Minibinder design against a bacterial Uma2 family endonuclease

The target was a bacterial Uma2 family endonuclease, possibly a single domain of it, with this sequence: MATQRRIVKFTYEDYKHTPEDKRYELLDGDLIMVPAPRTAHQRSSRKIEIPLATFVEQNDLGEVFDAPYDVVLSETDVVQPDILFVSKERSYIVTEDNIRGAPDMVIEILSPSTAQRDRTLKRTLYALHGVPEYWQADTDAKNVTVLTLVNGEYKVAGIYGEGQTLTSPLLPGFTLEIDKIF

The binder began as this 71-residue design: SRKERLEAVVAEIDANPRIKAQLAQDEGDYLVELKTENRVGFKLVDIDALTDEEFDQALAEIFAIAEELLQ

Computed backbone of the complex, before any changes:
Amino acid sequence: MATQRRIVKFTYEDYKHTPEDKRYELLDGDLIMVPAPRTAHQRSSRKIEIPLATFVEQNDLGEVFDAPYDVVLSETDVVQPDILFVSKERSYIVTEDNIRGAPDMVIEILSPSTAQRDRTLKRTLYALHGVPEYWQADTDAKNVTVLTLVNGEYKVAGIYGEGQTLTSPLLPGFTLEIDKIF
Amino acid sequence: SRKERLEAVVAEIDANPRIKAQLAQDEGDYLVELKTENRVGFKLVDIDALTDEEFDQALAEIFAIAEELLQ
Repeated sequence: MATQRRIVKFTYEDYKHTPEDKRYELLDGDLIMVPAPRTAHQRSSRKIEIPLATFVEQNDLGEVFDAPYDVVLSETDVVQPDILFVSKERSYIVTEDNIRGAPDMVIEILSPSTAQRDRTLKRTLYALHGVPEYWQADTDAKNVTVLTLVNGEYKVAGIYGEGQTLTSPLLPGFTLEIDKIF
Repeated sequence: SRKERLEAVVAEIDANPRIKAQLAQDEGDYLVELKTENRVGFKLVDIDALTDEEFDQALAEIFAIAEELLQ
């Protein structure tokens, strides 16, 4: 037997055995507990998802999903984005049970309890796995940051606050008034 | 404290090189994470909601899970 500590990385197979009455994510092999969303999170989620899903469906662009729902980015990276979009071109990643691969767009609604290190890790993981567009909706700051992936690195496409209208590089023609979200 | 007792149990199990024991937490909810080469076990413990008897039982259950995984 080796006397060195094993490098402990939990996998998607291990993730399946977590208790069912809580939510978890697997970030670079670390299992973390995901807090239950509060009212502001729930409201913001609906105010973003409904217009997005309506636009996507009316234009036959693909599918929109929300949490709880597993996105398996790798054996050691399993996330549950608040809202996600998968284009028709990438529809092959949508399996009967989960999503296996990088969605075209991921939207995370940030909570006050989210540590800055965890936010940085998620941004790194989404870029690593090639998620083309990533939104960070901040219910405290009442803004949405839209990030677009360029050469493996996220660039800010826009930061949209009070009185502004959000646009998406991935979805030309889509608009969302920030005042309607927060 | 209950947190210190739980941490001590996890540390005791983790001292055995054949099993890794860790904690993830959110407020008063703790997930005990146990992994051997081929097996895993998990135990959720709400340190604020349990009676003293229930908490003592939860600690005993963690040891029992660890023992089972090591078989």

The target's site was mostly loops. It offered nonpolar surface at V8, F10, P19, Y24, L31, M33 and P35, interspersed with charged residues such as R5, D14, D21, K22 and D30. The starting binder met it mainly with three strands. All structures and outcomes described here are computed predictions, plausible but untested by experiment.

The first step, D14L/R18L/Q22F, was predicted to bind far worse than the starting design, which remained the current lead. Binder D14 had formed a salt bridge with target R5, R18 had grazed target R6, and Q22 had rested against target F10. Leucine could not preserve that bridge, but the variant had no reliable placement from which to identify the cause.

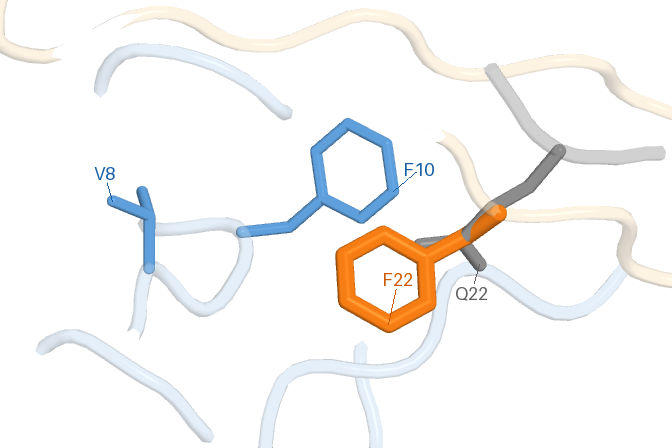
Q22F near target V8 and F10, with the old side chain gray, the new one orange and target residues blue. Each close-up shows one of several predicted models, with close polar atoms joined by dashes; only those that persist from model to model count as bonds in the text.

D14W/E33L/E37I came next and was far inferior by the score. It removed three binder acids: the partner of target R5, one lying against target F10 and one near target R6. Losing charge complementarity may have mattered, though the complex was too uncertain to confirm this.

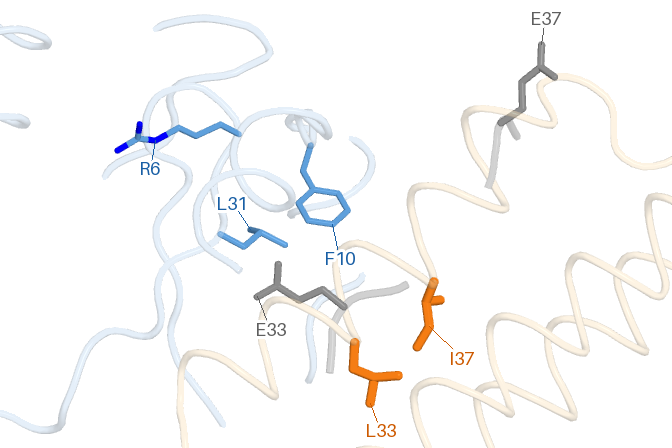
E33L and E37I with target R6, F10 and L31.

Q22F alone was predicted to bind far worse, with no dependable binding arrangement. An aromatic ring beside target F10 might seem favorable, but this position on the binder's first strand may not have accommodated the bulk. This mutation could by itself have accounted for the first result.

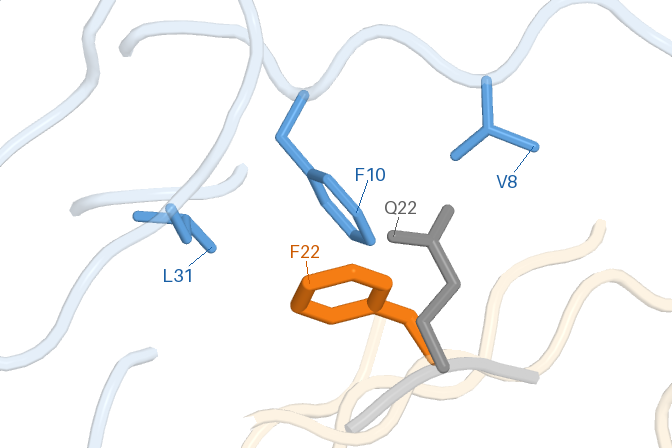
Q22F overlaid on the earlier pose, with target V8, F10 and L31.

With D26N, the design was far inferior by the score and could not be placed with confidence. Binder D26 had lain against target M33 and P35. Asparagine keeps nearly the same shape while dropping the charge, so those nonpolar contacts did not explain the loss.

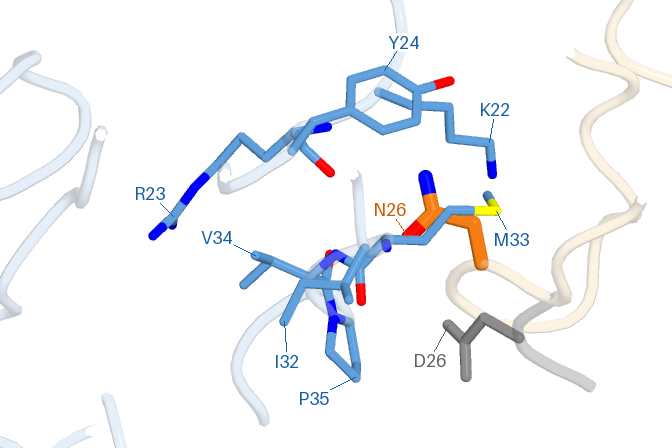
D26N overlaid on the earlier pose, with target residues including K22, M33 and P35.

K20Y was predicted to bind better and became the current lead. The binder's lysine had touched target V8 while sitting near the positive target R5. Tyrosine kept V8 and reached target F10, so relief of repulsion and added aromatic packing probably both helped. Binder L31 also gained contact with target M33, and binder E33 with target L31.

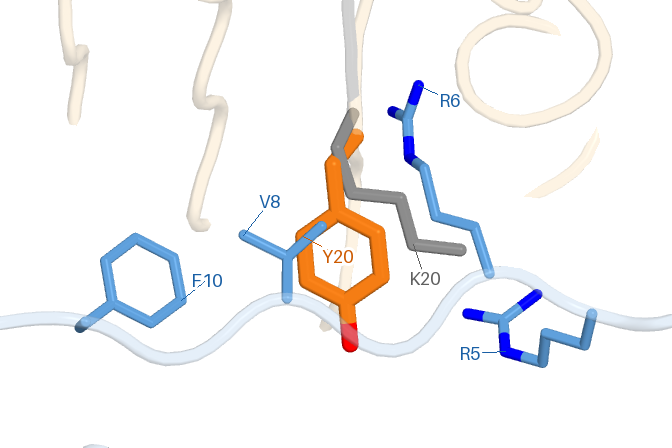
K20Y with target R5, R6, V8 and F10.

The next step, Y20W/A24I/E27H, was far inferior by the score. The replaced residues had met target V8 and F10, target M33 and, faintly, target R38, respectively. Larger side chains may have crowded the interface, but no trustworthy complex emerged to show it.

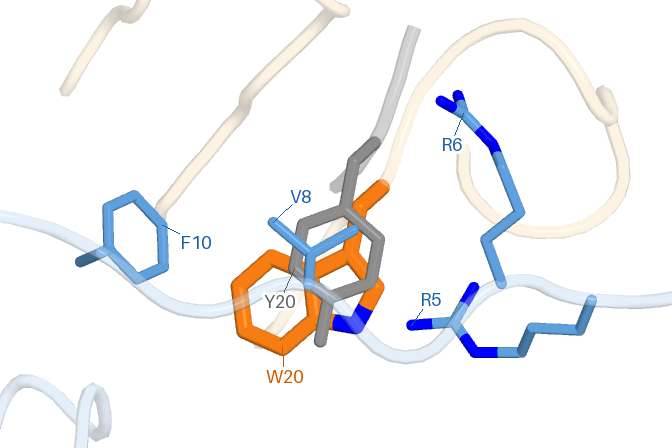
Y20W beside target R5, R6, V8 and F10.

R2K/Y20K/R39N was predicted to bind worse. Binder positions 2 and 39 had no consistent target contact before or after, while the restored lysine kept target V8 but lost F10. The reversion was the likeliest cause, in agreement with the isolated K20Y result.

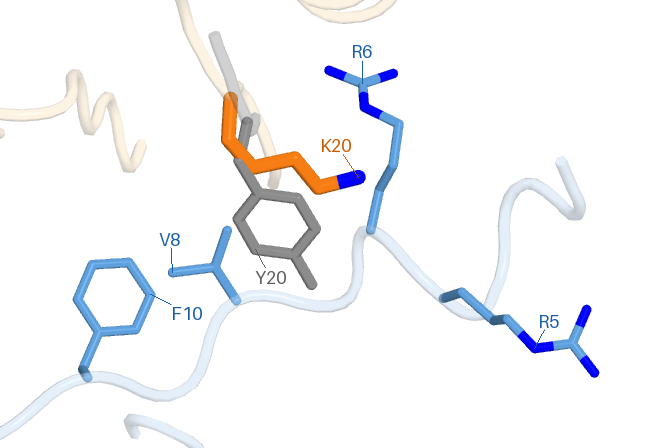
Y20K with target R5, R6, V8 and F10.

Q22N/D26G/L44A left the score about level and was not kept. Binder N22 and the backbone of A21 gained hydrogen bonds to target R5, and binder E27 gained one to target S113. However, G26 only brushed target M33, and binder positions 29 and 44 stopped packing against target K22. The new polar contacts may have offset the lost packing.

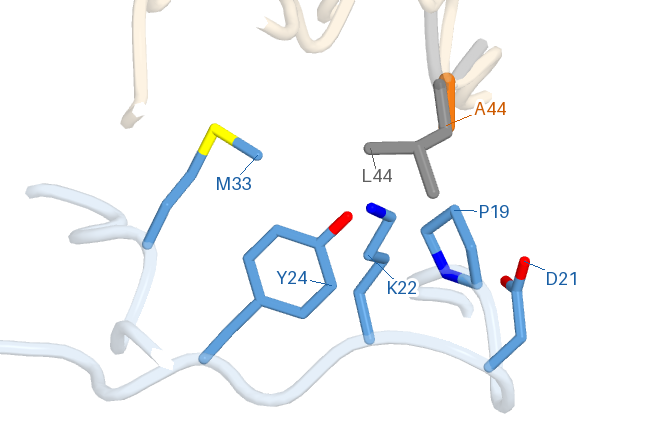
L44A among target P19, D21, K22, Y24 and M33.

Q25E/L44E was superior by the score and joined Y20 in the current lead. Binder position 25 only skimmed target M33 in either form. On the third strand, E44 retained leucine's contacts with target P19 and K22 and added a hydrogen bond to target Y24. Glutamate can pack with its carbon chain while its tip accepts a hydrogen bond, which plausibly outweighed repulsion from nearby target D21, although neither mutation was tested alone.

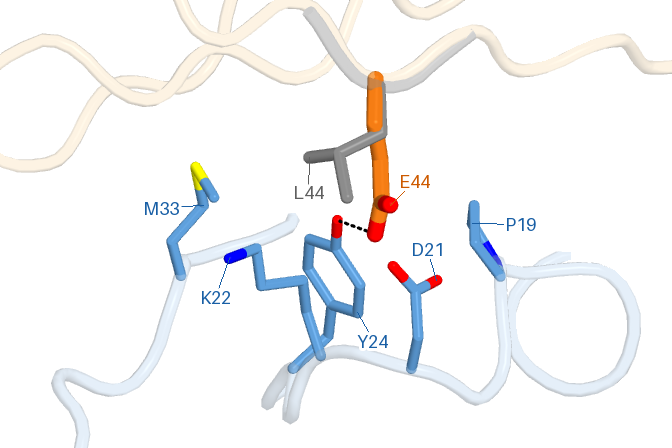
L44E among target P19, D21, K22, Y24 and M33.

P17A/Y20F/E44K was predicted to bind far worse. Binder K44 formed a salt bridge with target D21 but gave up target P19 and the bond to Y24. F20 still covered target V8 and F10 and added R6, which A17 grazed. The new bridge was evidently not enough, though the missing loop proline or tyrosine hydroxyl could also have contributed to the loss.

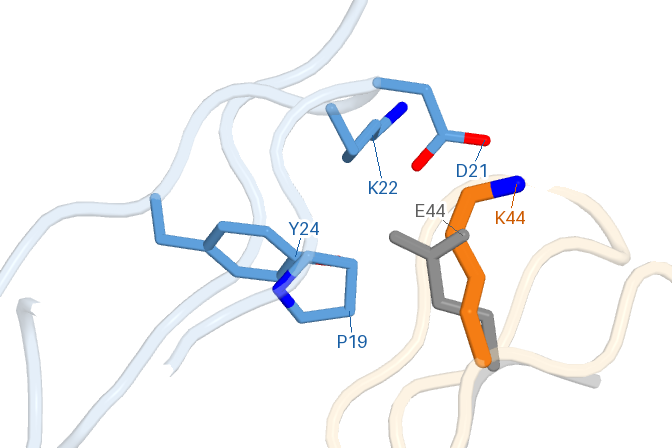
E44K with target P19, D21, K22 and Y24.

By the score, P17V/E44D was far inferior. The shorter acid paired with target K22 but no longer reached target P19 or Y24, and it remained close to target D21. Binder V17 hardly met target R6, and Y20 lost target F10. This suggested that reach mattered at position 44, with the caveat that the proline had again been replaced.

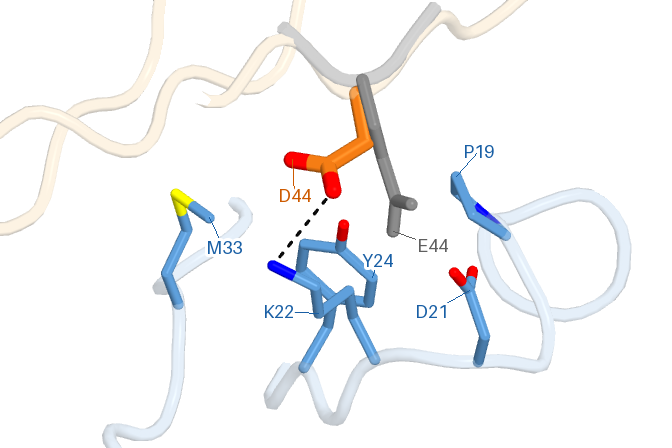
E44D near target P19, D21, K22, Y24 and M33.

S1D/E33A/T36S was predicted to bind far better, and all three mutations entered the current lead. Binder positions 1 and 36 made no lasting target contact. On the second strand, A33 kept target F10 but released target L31. Meanwhile binder Y20 gained packing against target K9 and a hydrogen bond to target D30, which binder Q22 now touched too.

Removing a long, charged side chain beside F10 may have let the first strand settle toward the acidic D30, but E33A was not isolated. The gain came despite some lost contacts, including binder F42 with target F10 and binder E44 with target K22.

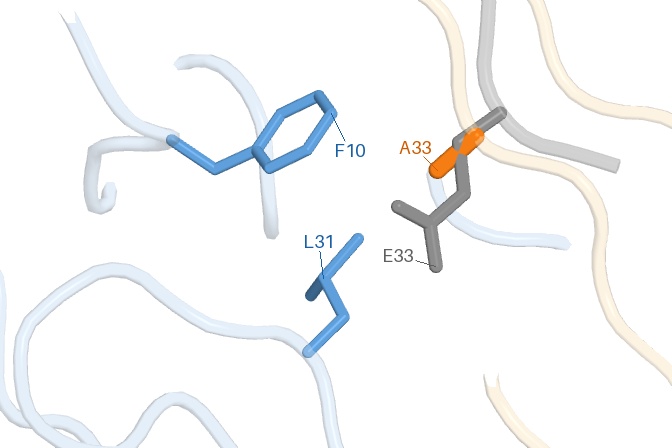
E33A with target F10 and L31.

P17N/L34V/E44V proved inferior by the score. Binder V44 still touched target P19 but could not hydrogen-bond to Y24, a plausible cost even with the repulsion from D21 gone. N17 also lost the proline's faint contacts with target Q4, R5 and R6, while binder position 34 stayed at the fringe of target F10.

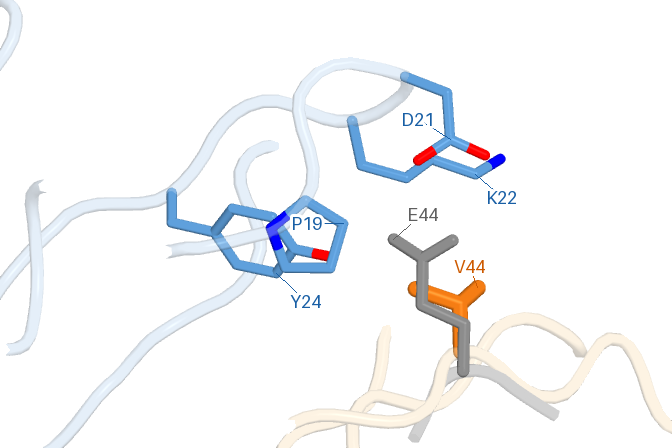
E44V beside target P19, D21, K22 and Y24.

The design carrying Q22K/A33M/E44L was predicted to bind worse. Binder Q22 had packed against target D30 and L31 and hydrogen-bonded to the latter's backbone; lysine exchanged this for a salt bridge with D30. M33 reached target L31 and L44 reached target K22, but the bonds from binder Y20 to D30 and from position 44 to target Y24 disappeared. The added packing and charge pairing apparently did not replace those hydrogen bonds.

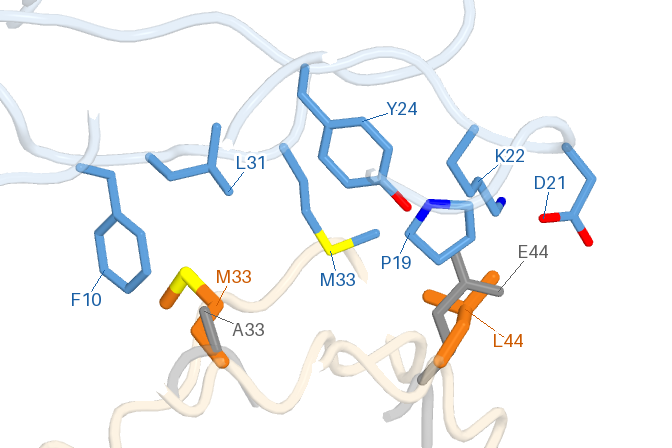
E44L and A33M with target residues including F10, P19, K22, Y24 and L31.

I19L/F42L was far inferior by the score. The ring of binder F42 had spanned target H17, T18, P19 and L31, whereas leucine held only the first two, and binder E44 lost its bond to target Y24. Binder position 19 merely shifted a glancing contact from target R6 to R5, making loss of the ring the more likely cause.

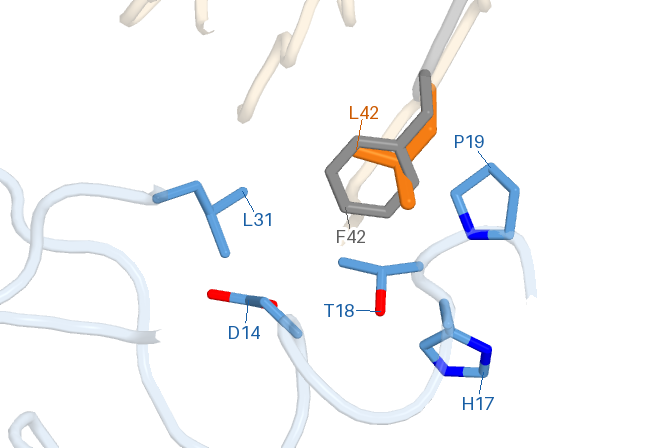
F42L with target D14, H17, T18, P19 and L31.

K35L was predicted to bind worse. Leucine preserved contact with target F10 but lost the lysine's salt bridge to target D14 and its hydrogen bond to the backbone of target K9. Binder Y20 also lost its packing against K9. As a single mutation, it suggested that the lysine's charged tip was useful here.

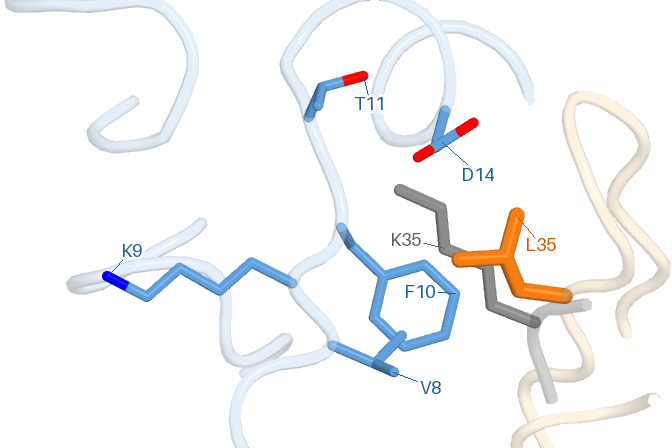
K35L with target V8, K9, F10, T11 and D14.

The best design overall came from the twelfth step and carried S1D/K20Y/Q25E/E33A/T36S/L44E. It had a confidently modelled interface and was predicted to bind far better than the start. Its sequence was: DRKERLEAVVAEIDANPRIYAQLAEDEGDYLVALKSENRVGFKEVDIDALTDEEFDQALAEIFAIAEELLQ

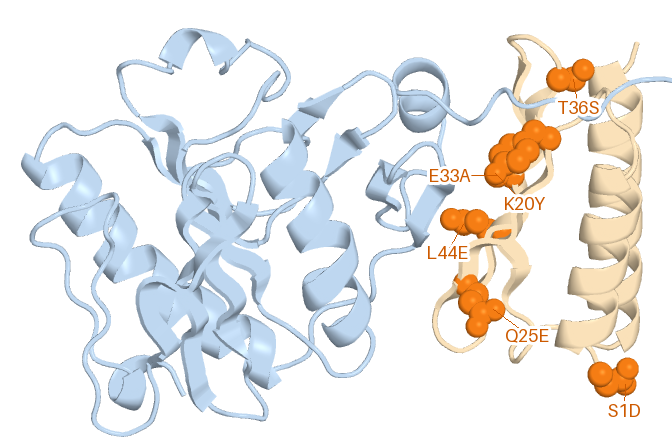
The final complex, with the target pale blue, the binder pale orange and side chains that differ from the start as orange spheres.

For this target, the predictions favored side chains that combine packing with a well-placed polar group. Single mutations supported tyrosine at binder position 20, covering target F10 and bonding to D30, and lysine at 35, engaging target D14 and the K9 backbone. Combined mutations pointed to a small residue at 33 beside target F10, phenylalanine at 42 across target H17 to P19, and glutamate at 44 reaching target Y24. The predictions also favored keeping binder Q22 at the target L31 backbone and binder D26 against target M33 and P35. Binder D14 and D29 supplied salt bridges to target R5 and K22, and binder L31 and V40 supplied nonpolar packing, though none of these four was tested alone.

The predictions most directly disfavored phenylalanine at binder position 22, asparagine at 26 and leucine at 35. Every variant lacking binder P17 also fared worse, although each changed position 44 as well. More broadly, trading the interface's hydrogen bonds for hydrophobic bulk or a new salt bridge was not predicted to improve binding.